The target is a putative enzyme from Imperialibacter, or possibly one domain of it: MSDIAVRKIASNEDLEHAFYIRRRVFMEEQKVSEADEYDGLDESSTHFLAFYGSQPAGTARWRYVENNVKLERFAVLVSFRGKGVGKELLKKVMGDVLATVPLGTRVFLHAQVDVVPLYQSHGFVTVGEEFEECNILHIEMEYDTIADFEKISLEIETS

The starting design is a helical minibinder of 87 residues: MSILDQFIEDLREIRRMAENQIRIGKGIAEFKRRVQEKIDELKRKYPKYPKIQPILTILGFVLEANDDPRILLAKVREVLRSLEALQ

Backbone model:
Amino acid sequence: MSDIAVRKIASNEDLEHAFYIRRRVFMEEQKVSEADEYDGLDESSTHFLAFYGSQPAGTARWRYVENNVKLERFAVLVSFRGKGVGKELLKKVMGDVLATVPLGTRVFLHAQVDVVPLYQSHGFVTVGEEFEECNILHIEMEYDTIADFEKISLEIETS
Amino acid sequence: MSILDQFIEDLREIRRMAENQIRIGKGIAEFKRRVQEKIDELKRKYPKYPKIQPILTILGFVLEANDDPRILLAKVREVLRSLEALQ
């Protein structure tokens, strides 16, 4: 049985845990400014909390950007890194997004370059060039889409 | 029977499993295990079809993250509508 559980946040108590984790990881560890971290978009976002055993260990959110979906604020407390928490967060977030939005919806994120392999192993591909955000190198990634079912049929037939 | 036709029929089996689970109304953990086994089987059945693999991965994400079989059913129906339009 996995020591990791992830749930969609529906309570203020869970949300407070998520904000605590974000403060520890982004503001204290990564030195992200308060203005950049609290961008006014949390109320319109869907939030998740990961537990390792009974302990809140990680968080993430997703939100609409026009007709697209952006995954954001993936954070795992340092003491819980290397234990699969980030992977389980990503799987739960993707399952919610893919259940919620139509096929063909663009799903993207801005990955810190050190975390690119995690996203690649779950179907994301890099888009464009690296860029700096808050003095950390990032790259945009998008979920490998099946937006064009006609191309799917053609590849099936020619293979 | 074309590969597309075979894949459509396999997805119809997943649809039937979800429909039956809604009717039964219990044993969700066993349902999720059996559907995941079917998804894994289909990934092995269609290894040379890289455009089929993302569909199965999407269904796996949806299945794993959601206990309500109506959620999986809706996504499978969406996929089937699109594929059946190509027949």

The site spans the target's helix from E88 to A99, the loop from V101 to L103, the nearby H122, and the stretch from Y143 to the end of the chain. Binder helix 3 lies across this surface, helix 4 runs beside target L103 and F149, and helix 1 reaches target I156. All structures here are models, and every effect on binding is judged from a computed interface rather than measured. Each design makes one swap in the incumbent, the best binder so far, and is compared with it.

With K75V, the binder is predicted to bind far more weakly. K75, on helix 4, hydrogen bonds to the target backbone at L98 and V101. Valine is short, has no side-chain donor and only grazes L98. Binder E78 also loses its hydrogen bond to the backbone of target L103, so the lysine probably helps hold helix 4 against this loop. The starting design remains the incumbent.

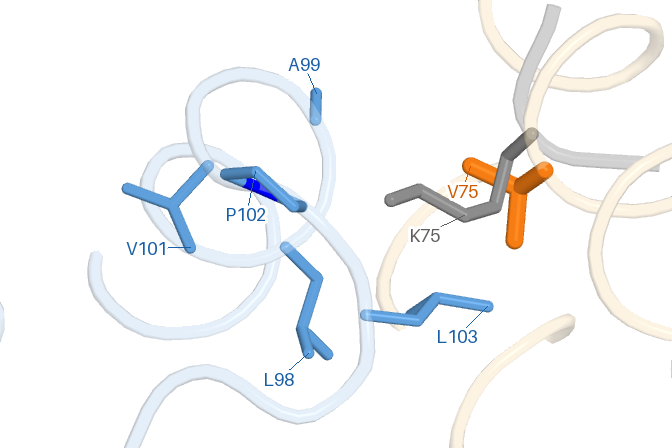
K75V near target L98, V101 and L103, with the old side chain in gray, the new one in orange and target residues in blue. The close-ups each come from a single predicted structure, whose polar contacts are dashed; the discussion ignores those that don't recur across predictions.

A65E ranks much worse and is dropped. A65, on helix 3, sits against target K92 and G95 and makes a backbone hydrogen bond to K92. Glutamate keeps these contacts and adds target K91, but brings negative charge near target E88. Along the helix, binder I58 and F61 lose contact with target Y143 and H122, respectively. A helix can lie very close to a glycine, and the larger side chain may disturb that fit.

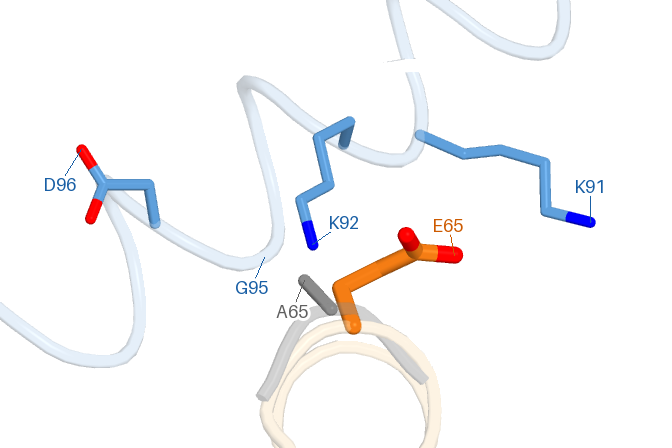
A65E beside target K91, K92, G95 and D96.

The design carrying S82K comes out ahead in the prediction. Serine at this helix 4 position touches only target F149, whereas lysine also reaches L103. No salt bridge appears, so the likely benefit is the lysine's hydrocarbon stem covering hydrophobic surface. This design becomes the incumbent.

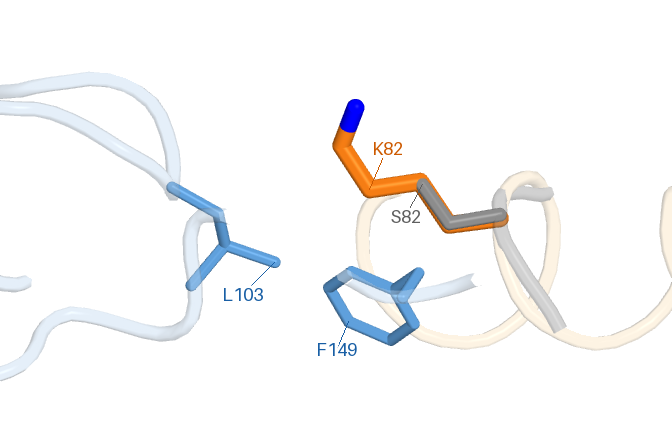
S82K with target L103 and F149.

I3T leaves the ranking essentially unchanged. Both isoleucine and threonine rest against target I156 from helix 1. The smaller, more polar side chain seems adequate at this edge of the site, but offers no advantage, and I3 stays.

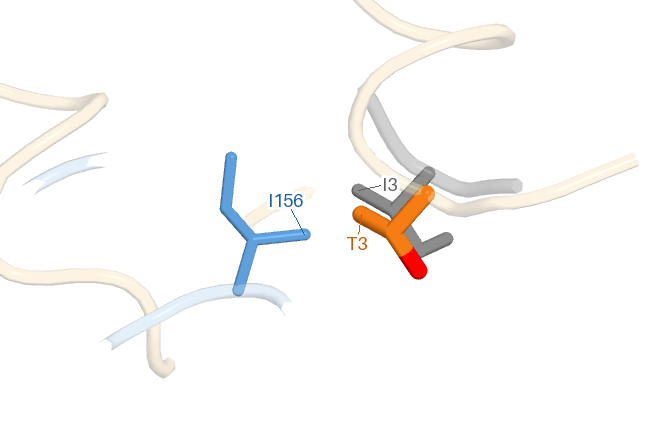
I3T next to target I156.

P54R is predicted to bind more tightly. Proline, early in helix 3, contacts only target I146. Arginine keeps that contact, lies against target Y143 and hydrogen bonds to the backbone of D144, a plausible use of its long stem and polar tip. Binder P50 and K51 also gain contacts around target K151 and E155, while binder L86 loses S153, so some benefit may come from a small shift in fit. The incumbent now carries S82K and P54R.

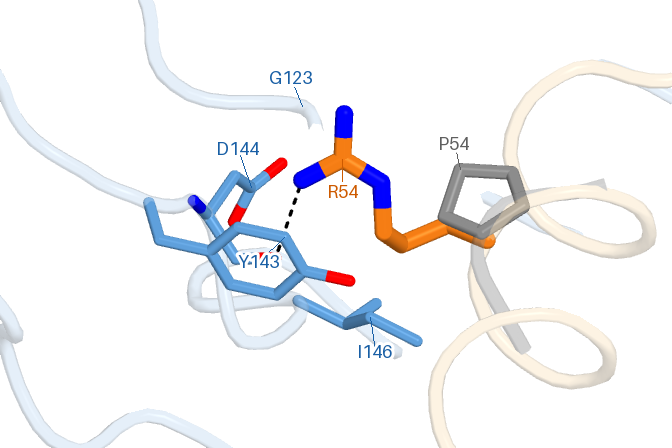
P54R among target G123, Y143, D144 and I146.

For F61Y, the prediction is about level with the incumbent. F61, on helix 3, nestles among target K91, M94, L98, H122 and Y143. Tyrosine preserves most of this packing and meets H122 through a hydrogen bond to its backbone, while binder E64 loses some contact with K91. The shared aromatic ring probably does most of the work, and F61 is retained.

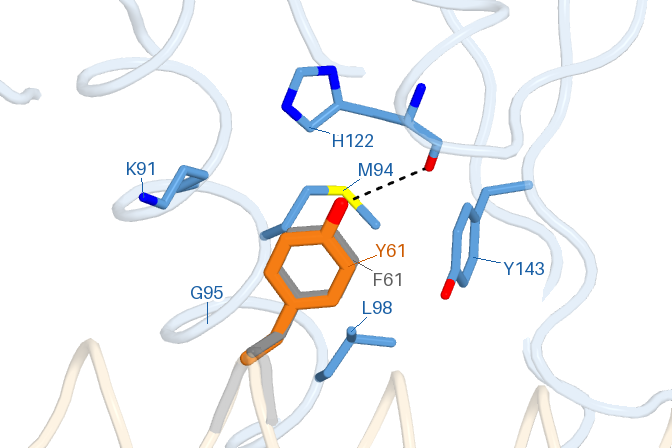
F61Y surrounded by target K91, M94, L98, H122 and Y143.

I52M ranks about the same and is not kept. In the incumbent, I52 on helix 3 only skims target I152, E155 and I156. The more flexible methionine settles against I152 and I156, and binder Y49 gains a hydrogen bond to target S159. Added contacts near the end of the target chain need not improve a prediction.

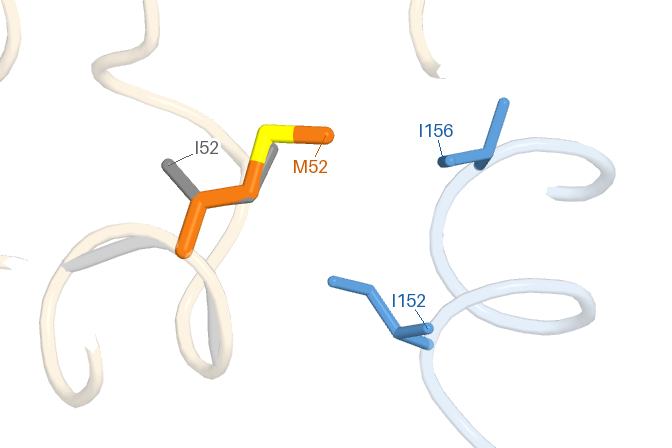
I52M alongside target I152 and I156.

R54E falls far behind in the prediction. Glutamate still touches target I146, but gives up arginine's contact with Y143 and its hydrogen bond to the D144 backbone. It also places a negative charge near the acidic D144 side chain. Lost contacts and repulsion probably both contribute, and R54 stays.

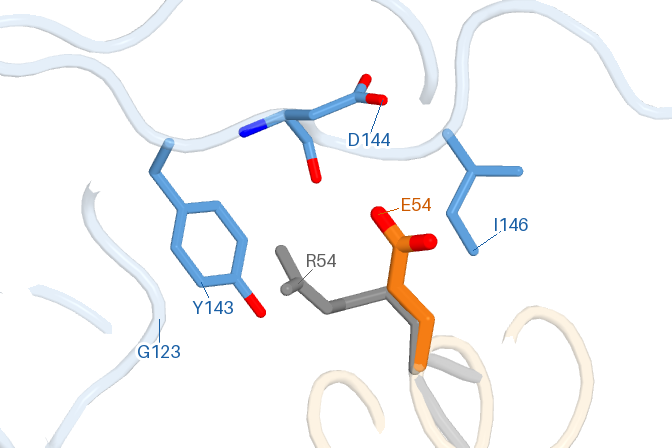
R54E with target Y143, D144 and I146.

K75E is predicted to bind more weakly, so the lysine is kept. Glutamate makes only glancing contact with target L98, A99 and L103, and its carboxylate cannot donate to the backbone carbonyls of L98 and V101. Valine and glutamate differ greatly yet both lose these hydrogen bonds, which suggests that this position needs a donor with sufficient reach.

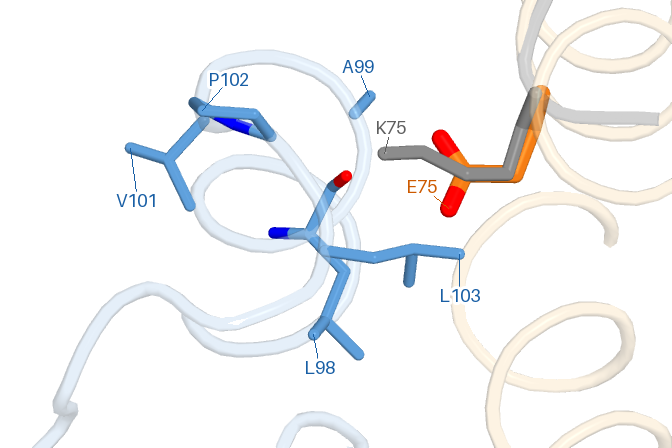
K75E beside the target segment from L98 to L103.

L4I makes no clear difference to the ranking. Leucine on helix 1 touches target I156, and isoleucine does the same while also reaching S153. The side chains match in size and hydrophobicity, and this edge of the site appears to accept either shape. L4 remains.

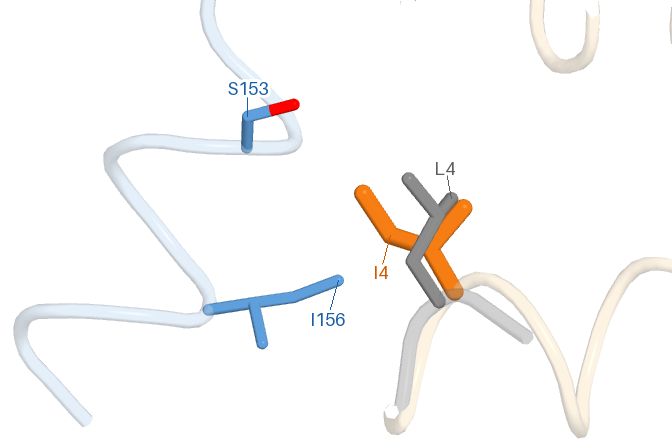
L4I near target S153 and I156.

With P50K, predicted binding is about as strong as before. Proline at the start of helix 3 leans against target E155. Lysine instead makes a backbone hydrogen bond to it, and binder R54 gains one to the backbone of target G123. The opposite charges of K50 and E155 do not form a salt bridge, and the swap is set aside.

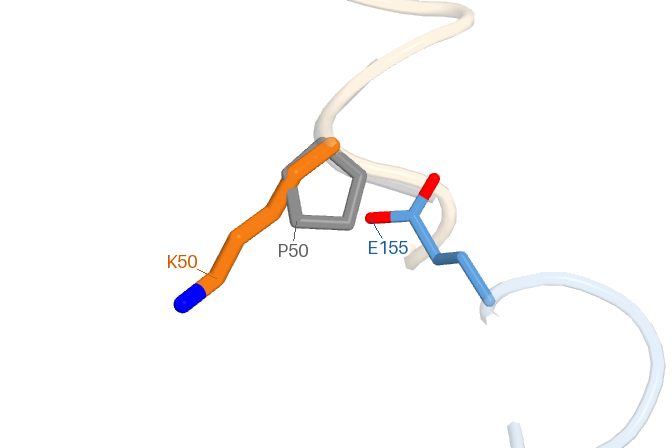
P50K next to target E155.

I58A ranks far worse. From the middle of helix 3, isoleucine fills the space among target L98, Y143, T145 and I146, whereas alanine scarcely reaches L98 and Y143. Binder R54 also loses its Y143 contact and trades its backbone hydrogen bond for a salt bridge with target D144. The likely cause is a gap in the hydrophobic center that the new charge pair cannot make up for. I58 is retained.

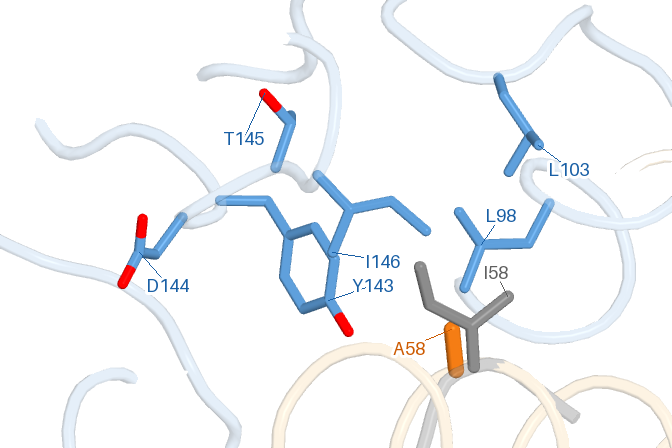
I58A among target L98, Y143, T145 and I146.

The binder with A65I is predicted to bind much more weakly. Isoleucine still meets target K92 and G95 and adds target F48 and D96, but the backbone hydrogen bond to K92 disappears. Since both a charged and a hydrophobic replacement do badly here, size is the simplest explanation: alanine seems to let the helices approach closely. It stays in the incumbent.

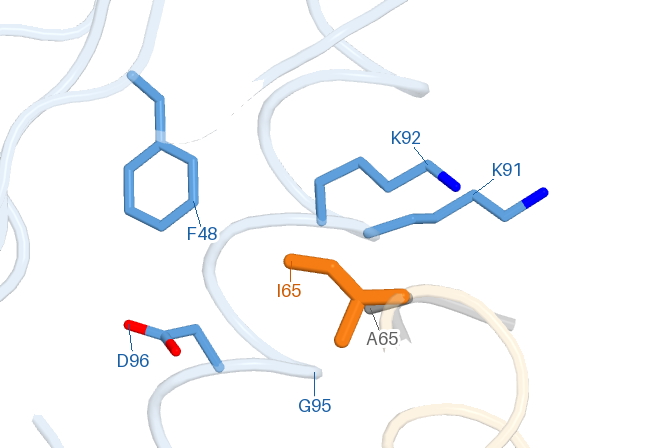
A65I with target F48, K92, G95 and D96.

E64R comes out roughly even in the prediction. E64, on helix 3, forms a salt bridge with target K91 but also lies near the like-charged E88. Arginine makes no lasting contact with the target, while binder K75 gains a contact with A99. The lost attraction and lost repulsion may cancel, or neither may matter much. The incumbent is unchanged.

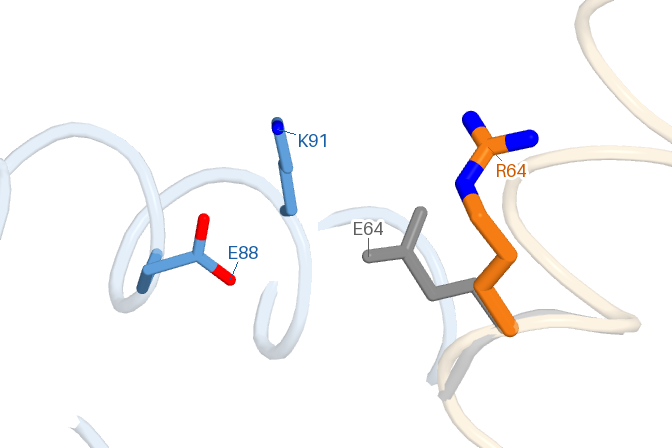
E64R near target E88 and K91.

The ranking hardly moves with I71M. Isoleucine on helix 4 just brushes target A99, and methionine does no more despite its longer reach. Neither appears to contribute much to the interface, and I71 stays.

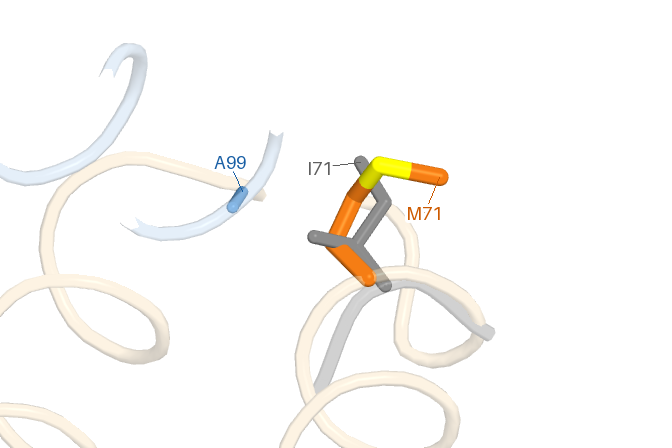
I71M beside target A99.

E64D also ranks level with the incumbent and is not adopted. The shorter aspartate keeps the negative charge but has only faint contact with target K91, losing both the salt bridge and the close approach to E88. Together with the arginine result, this suggests that the salt bridge brings little net benefit.

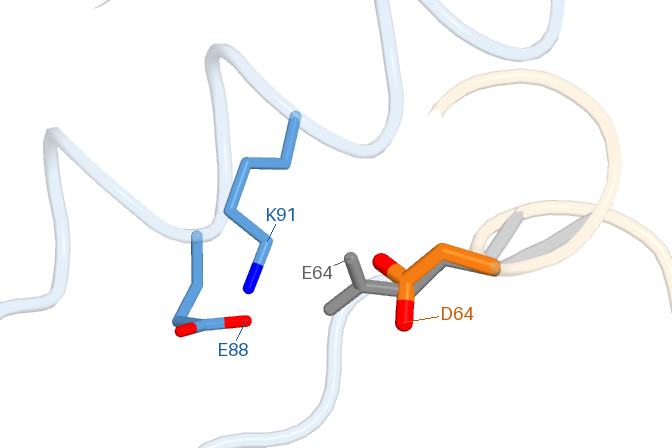
E64D with target E88 and K91.

K51R is predicted to bind about as tightly as the incumbent. K51, on helix 3, forms a salt bridge with target D148, lies along K151, I152 and E155, and makes a backbone hydrogen bond to E155. Arginine moves the salt bridge to E155 and adds contact with target I146, but brings its charge near target K151. This looks like an even exchange, and K51 is kept.

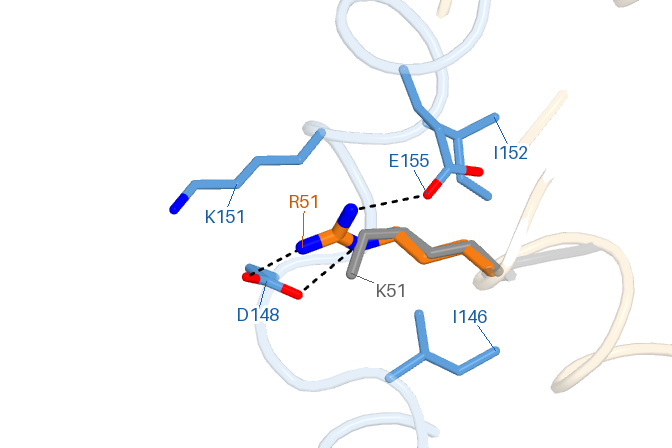
K51R among target I146, D148, K151, I152 and E155.

The best design overall carries S82K and P54R. It ranks far better than the start, and its interface is modelled with confidence: MSILDQFIEDLREIRRMAENQIRIGKGIAEFKRRVQEKIDELKRKYPKYPKIQRILTILGFVLEANDDPRILLAKVREVLRKLEALQ

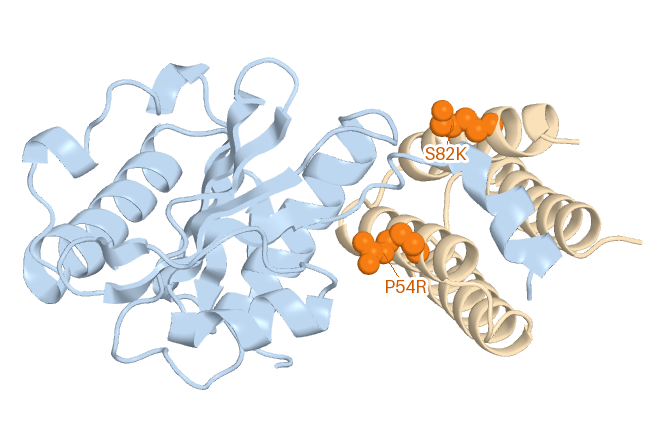
The final complex, with the target in pale blue, the binder in pale orange and the side chains that differ from the start as orange spheres.

Against this target, the predictions favor a closely seated helix 3 with a hydrophobic center. Binder position 58 needs a substantial nonpolar side chain, such as isoleucine, to fill the space by target L98, Y143 and I146. Beside it, position 61 takes either phenylalanine or tyrosine. Position 65 is best kept as small as alanine where it faces target G95.

Around that center, the predictions favor long, positively charged side chains that reach target backbone or cover nonpolar surface. K75 hydrogen bonds to the backbone of target L98 and V101, R54 lies along Y143 and bonds to the backbone of D144, and K82 spans L103 and F149. The swaps tried at binder positions 3, 4, 50, 51, 52, 64 and 71 change little, even when they add contacts or remove a salt bridge. The changes to avoid, by these predictions, are shrinking position 58, enlarging position 65, removing the donor at 75 and placing an acid at 54 beside target D144.